# Reading a minibinder's interface with a bacterial DUF2958 protein

The target was a bacterial DUF2958 domain-containing protein: MKTDLNMQKNNDSRAEQGSSTARTQECATKTNRLITSELQKRLADYPLYSQDGKHKDALCIAVFYLGNIRWYIMEGQQEGNDFTLYGIVTGLQETEYGYQSVTEMESITYDASEYGLGTLRIEQDKDFKPCTLAEIEDAELQAFLSRLYDKD

The starting design was a 69-residue minibinder: MSLKEAVRALRELYREFKREYGIPEDDRDAYRLFSAYVEATGGAGLSPEVREVFARYPRSPSAALALAQ

All structures and binding outcomes here were estimated computationally, and none was measured.

## The site

The site combined acidic side chains with aromatic and aliphatic patches. Binder helix 1 offered Arg11 and Arg15 to target Glu94 and Glu96. The following loop, including binder Glu25, Asp26 and Arg28, reached target Tyr49, Glu75, Arg147 and Tyr149. A later binder loop ran beside target Gln100, Ser101 and Glu104, leading into helix 4, which lay against target Trp71, Val89 and Ile108.

Every replacement below was in the binder, and each candidate was built from the running best, initially the starting design.

## p.Ser62Ala

On a quick pass, p.Ser62Ala was predicted to hurt binding. Alanine preserved this helix 4 position's contact with target Val89, while neighbouring binder Ala63 lost target Trp71. The serine hydroxyl may have mattered, although it showed no steady hydrogen bond here.

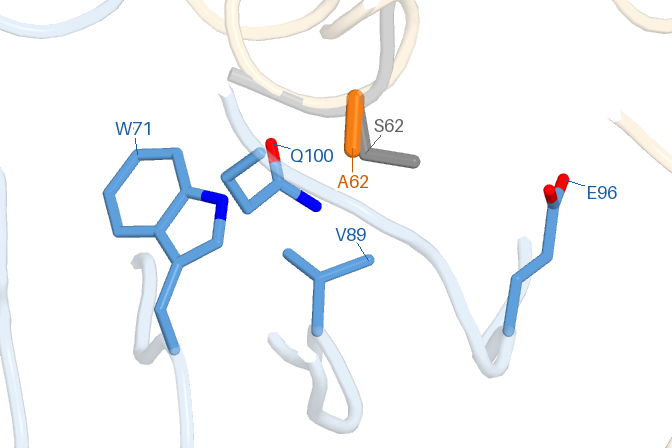
The p.Ser62Ala replacement, old side chain gray and new orange, with target Trp71, Val89, Glu96 and Gln100 in blue. Each close-up shows one of several predicted models, with close polar atoms joined by dashes; the description keeps to bonds found in a majority of the models.

## p.Arg59Met

Once p.Arg59Met was introduced, binding was expected to fall sharply. In its loop, arginine had formed a salt bridge with target Asp82, touched target Ser101 and made a backbone hydrogen bond to target Glu104. Methionine kept none of these, and the binder shifted, suggesting that the positive charge had anchored it.

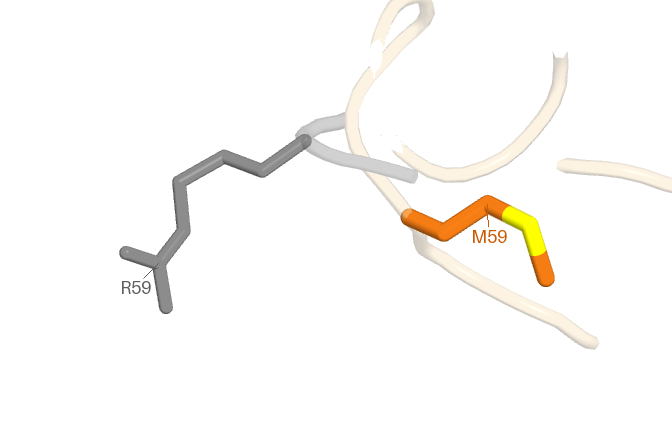
The p.Arg59Met replacement, with the old binder laid onto the new pose.

## p.Glu52Val + p.Arg59Met + p.Gln69Trp

With these replacements in place, predicted binding was far weaker. Binder Met59 touched target Thr84, but the bridge to target Asp82 was gone and the binder moved. The terminal tryptophan met target Ile69 and Tyr110, giving up target Leu92, while helix 3 position 52 stayed out of contact. Since p.Arg59Met alone had been very damaging, its companions were hard to judge.

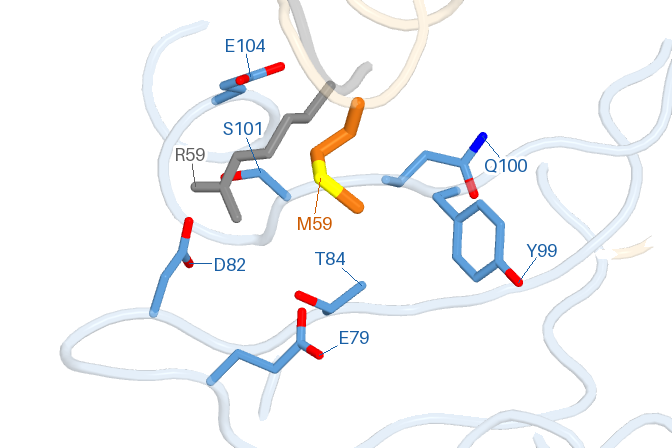
The p.Arg59Met replacement with target Asp82, Thr84, Ser101 and Glu104.

## p.Asp26Asn + p.Arg28Gln + p.Gln69Tyr

This combination appeared to hurt modelled binding badly, leaving no reliable bound arrangement to inspect. Binder Asp26 had hydrogen-bonded to target Tyr149, Arg28 had paired with target Asp52 and Glu75, and Gln69 had touched target Leu92 and Tyr110. Neutralizing both loop charges was a plausible cause, but no replacement was isolated.

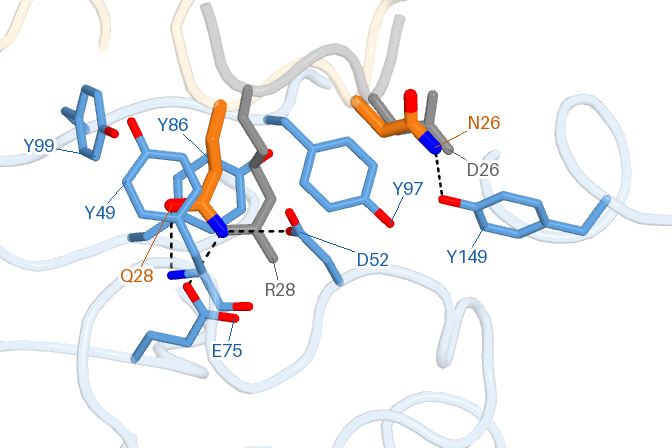
The p.Asp26Asn and p.Arg28Gln replacements with target Tyr49, Asp52, Glu75 and Tyr149.

## p.Ser62His

For p.Ser62His, binding was expected to decrease. Histidine kept target Val89 and added hydrogen bonds to target Glu96 and Gln100, but binder Ala63 lost target Trp71 and binder Gln69 lost target Tyr110. The ring may have displaced helix 4: new hydrogen bonds need not mean a better overall fit.

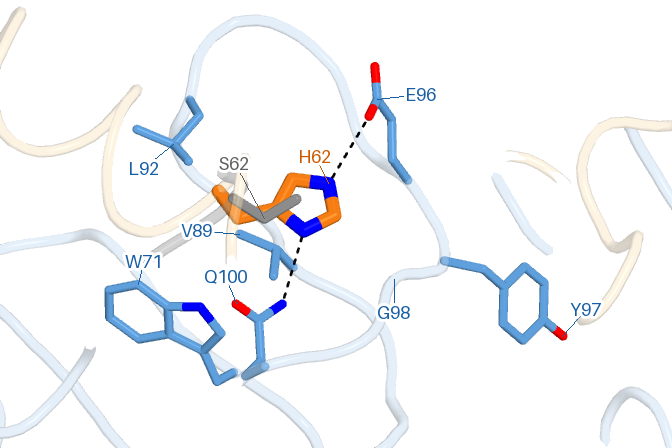
The p.Ser62His replacement with target Trp71, Val89, Glu96 and Gln100.

## p.Arg8Lys

With p.Arg8Lys, predicted binding was weaker despite the conserved charge. The helix 1 arginine had only grazed target Leu92, and lysine made no lasting contact. Binder Arg15 also lost its bridge to target Glu96, but the contacts offered no clear explanation.

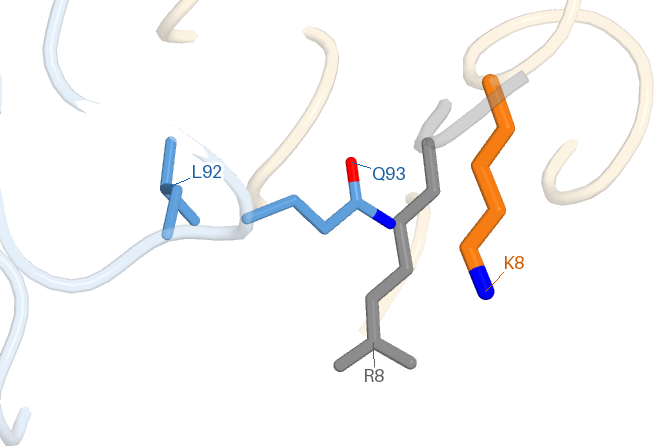
The p.Arg8Lys replacement with target Leu92 and Gln93.

## p.Arg59Phe

The p.Arg59Phe replacement looked very harmful to predicted binding. Phenylalanine merely brushed target Tyr99, Gln100 and Glu104, the bridge to target Asp82 vanished, and the binder shifted. As with methionine, hydrophobic bulk seemed a poor substitute for charge beside these acids.

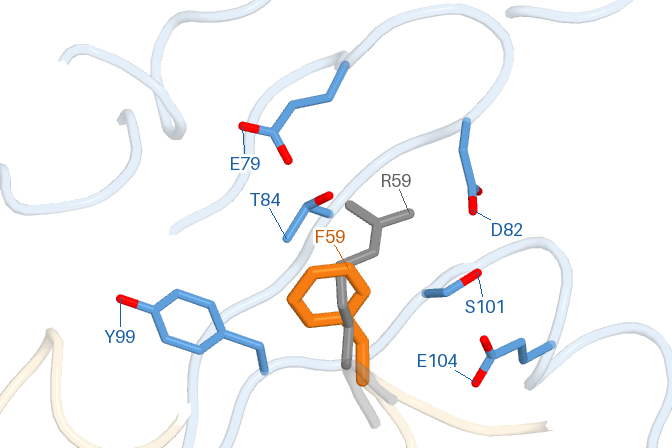
The p.Arg59Phe replacement with target Asp82, Tyr99, Ser101 and Glu104.

## p.Leu13Ala

Once p.Leu13Ala was made, binding was expected to increase, and this candidate became the running best. Neither side chain engaged the target. Nearby, binder Arg11 gained a salt bridge with target Glu94 and binder Tyr14 reached target Glu96, although other contacts were lost, including binder Arg15's bridge to target Glu96. The smaller residue perhaps let helix 1 settle differently.

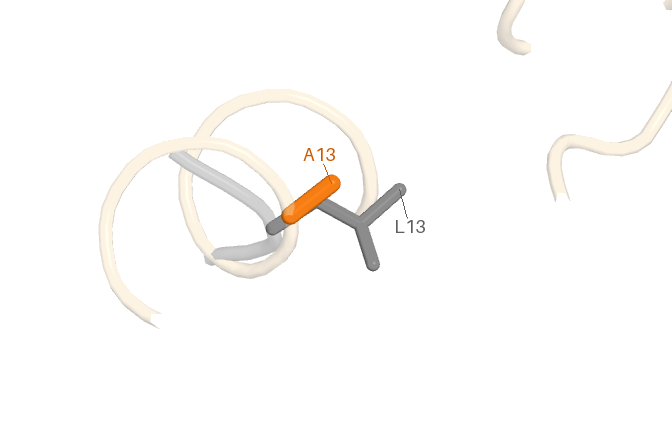
The p.Leu13Ala replacement, with no target residue close enough to draw.

## p.Glu49Gln + p.Arg59Met + p.Ala66Met

With these added, computed binding was far weaker than for the running best. Binder Met66 extended helix 4's contacts from target Leu66 and Trp71 to target Ile69 and Ile108, while helix 3 position 49 remained uninvolved. However, removing binder Arg59 cost salt bridges to target Glu79 and Asp82, and the binder moved again. Any benefit from the extra packing could have been masked.

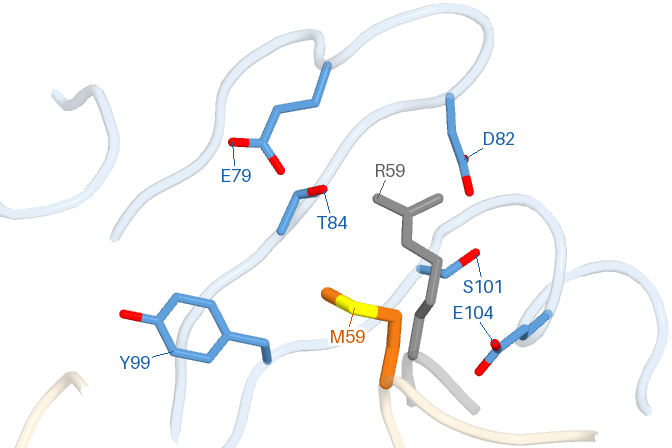
The p.Arg59Met replacement with target Glu79, Asp82, Tyr99 and Ser101.

## p.Arg15His + p.Ala63Leu + p.Ala64Pro

This trio was predicted to hurt binding severely. Binder His15 hydrogen-bonded to target Glu94, and Leu63 pressed against target Trp71, Glu104, Met105 and Ile108, where alanine had made only light contact. Binder Pro64 lost alanine's faint contact with target Ile108. Proline lacks a backbone amide hydrogen and may have disturbed helix 4, though the three effects could not be separated.

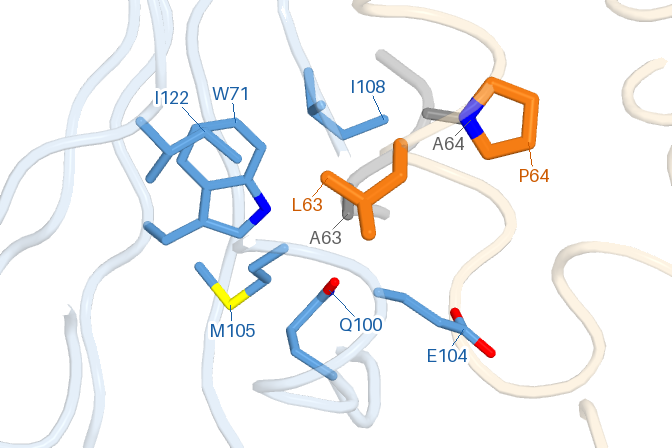
The p.Ala63Leu and p.Ala64Pro replacements with target Trp71, Glu104, Met105 and Ile108.

## p.Ser35Ala

With p.Ser35Ala, binding was expected to rise, so it joined p.Leu13Ala in the running best. This helix 2 position had no sustained target contact before or after, and binder Arg28 actually lost bonds to target Asp52 and Tyr99. The contacts did not explain the gain; alanine's preference for helices might have contributed.

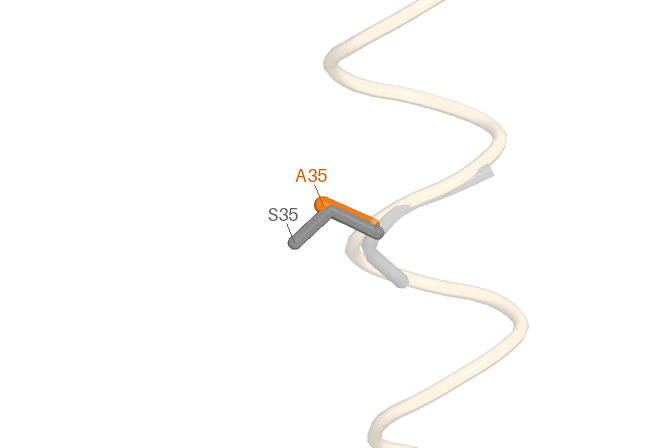
The p.Ser35Ala replacement, with no target residue near enough to show.

## p.Lys4Arg + p.Leu46Phe + p.Ala64Ile

With these in place, predicted binding was stronger, and all three were carried forward. Binder positions 4, in helix 1, and 46, in a loop, stayed off the interface, while Ile64 only skimmed target Ile108, as alanine had. Binder Arg59 traded target Glu79 and Thr84 for a salt bridge with target Glu104 and a backbone hydrogen bond with target Ser101, and binder Pro61 gained target Tyr99. The benefit seemed indirect and could not be assigned to one replacement.

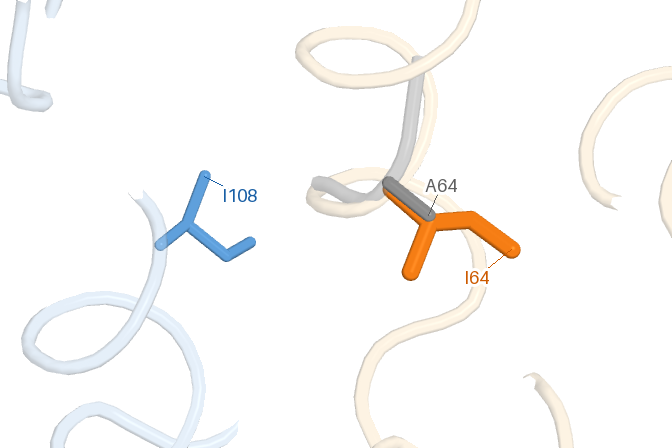
The p.Ala64Ile replacement with target Ile108.

## p.Glu25Gln

Modelled binding suffered with p.Glu25Gln. Glutamine kept this loop position against target Leu148 but lost the salt bridge to target Arg147. Because the two side chains are similar in shape, the missing negative charge was the likely cause.

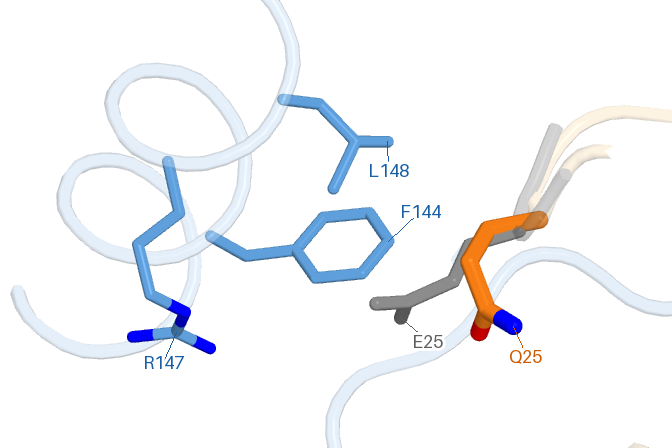
The p.Glu25Gln replacement with target Phe144, Arg147 and Leu148.

## p.Ser62Val

Once p.Ser62Val was introduced, binding was expected to drop steeply. In the running best, serine had hydrogen-bonded to target Trp71, Gln100 and the Tyr99 backbone while nestling against target Val89 and Gly98. Valine made only glancing contact with target Val89 and Glu96, and the binder shifted. Together with alanine and histidine, this suggested a site needing both small size and a hydroxyl.

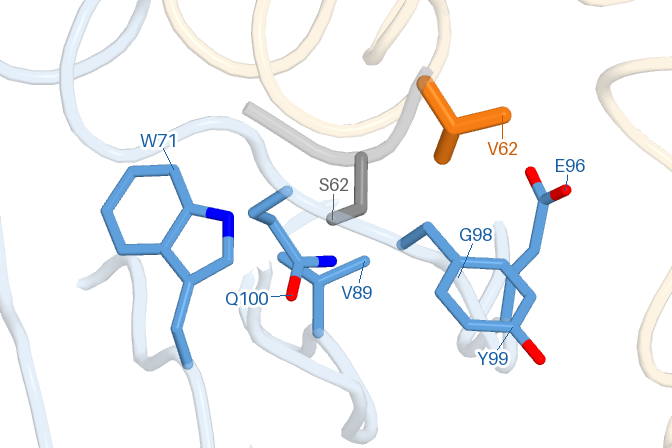
The p.Ser62Val replacement with target Trp71, Val89, Gly98, Tyr99 and Gln100.

## p.Tyr57Phe

With p.Tyr57Phe, predicted binding was about the same, and the running best kept tyrosine. Both rings rested against target Glu104 and Ile108, so the hydroxyl appeared dispensable at this loop position.

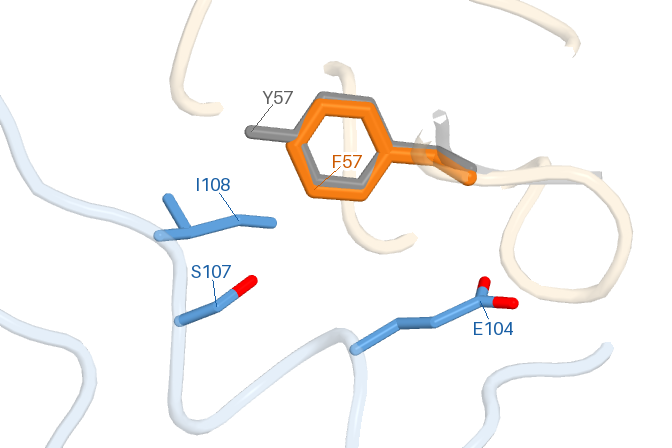
The p.Tyr57Phe replacement with target Glu104, Ser107 and Ile108.

## p.Pro61Met + p.Ala63Leu + p.Gln69Leu

This set was predicted to hurt binding. Binder Leu63 made fuller contact around target Trp71 and Met105, and binder Leu69 additionally reached target Leu66. However, binder Met61 loosened proline's contact with target Tyr99, and binder Arg59 lost its backbone bond to target Ser101. Lost loop rigidity or crowding at position 63 could each have been responsible.

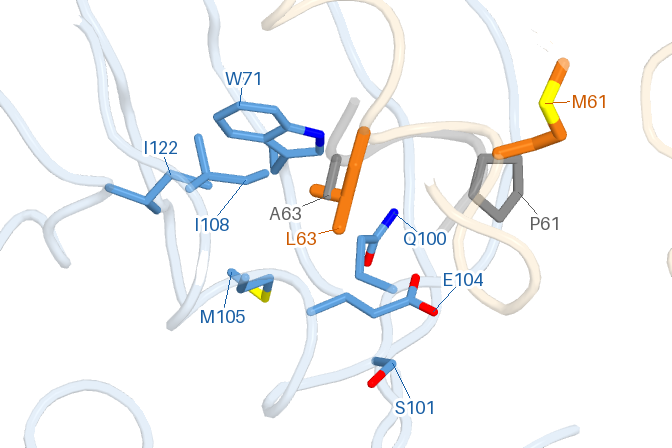
The p.Pro61Met and p.Ala63Leu replacements with target Trp71, Ser101, Met105 and Ile108.

## The resulting design

The overall best carried p.Lys4Arg + p.Leu13Ala + p.Ser35Ala + p.Leu46Phe + p.Ala64Ile. It had a confidently modelled interface and was predicted to bind far better than the start.

Its sequence was: MSLREAVRALREAYREFKREYGIPEDDRDAYRLFAAYVEATGGAGFSPEVREVFARYPRSPSAILALAQ

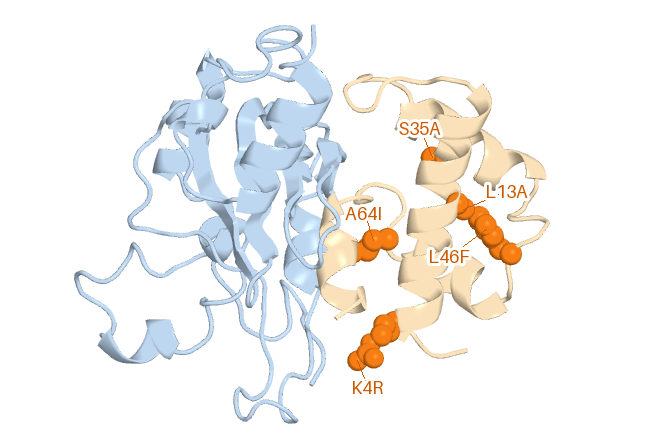
The final complex, target pale blue and binder pale orange, with side chains that differ from the start as orange spheres.

## What this target wants from a binder

The predictions favored matched charges: binder Arg59 beside target Asp82 and Glu104, and binder Glu25 opposite target Arg147. Small, polar binder Ser62 suited the site beside target Tyr99 and Gln100, while either tyrosine or phenylalanine served at binder position 57.

Binder Arg11 and Arg15 near target Glu94, Asp26 at target Tyr149, and Arg28 at target Glu75 also carried the modelled interface, as did binder Leu65, Ala66 and Leu67 against the hydrophobic patch. None of these was changed on its own.

The predictions disfavored hydrophobic replacements of binder Arg59, neutralizing Glu25, shortening Arg8 to lysine, and every alternative tried for Ser62. Combinations containing binder Leu63 also fared worse despite fuller packing. The computed gains came from positions with little or no target contact, favoring designs that preserve the polar anchors and adjust the scaffold behind them.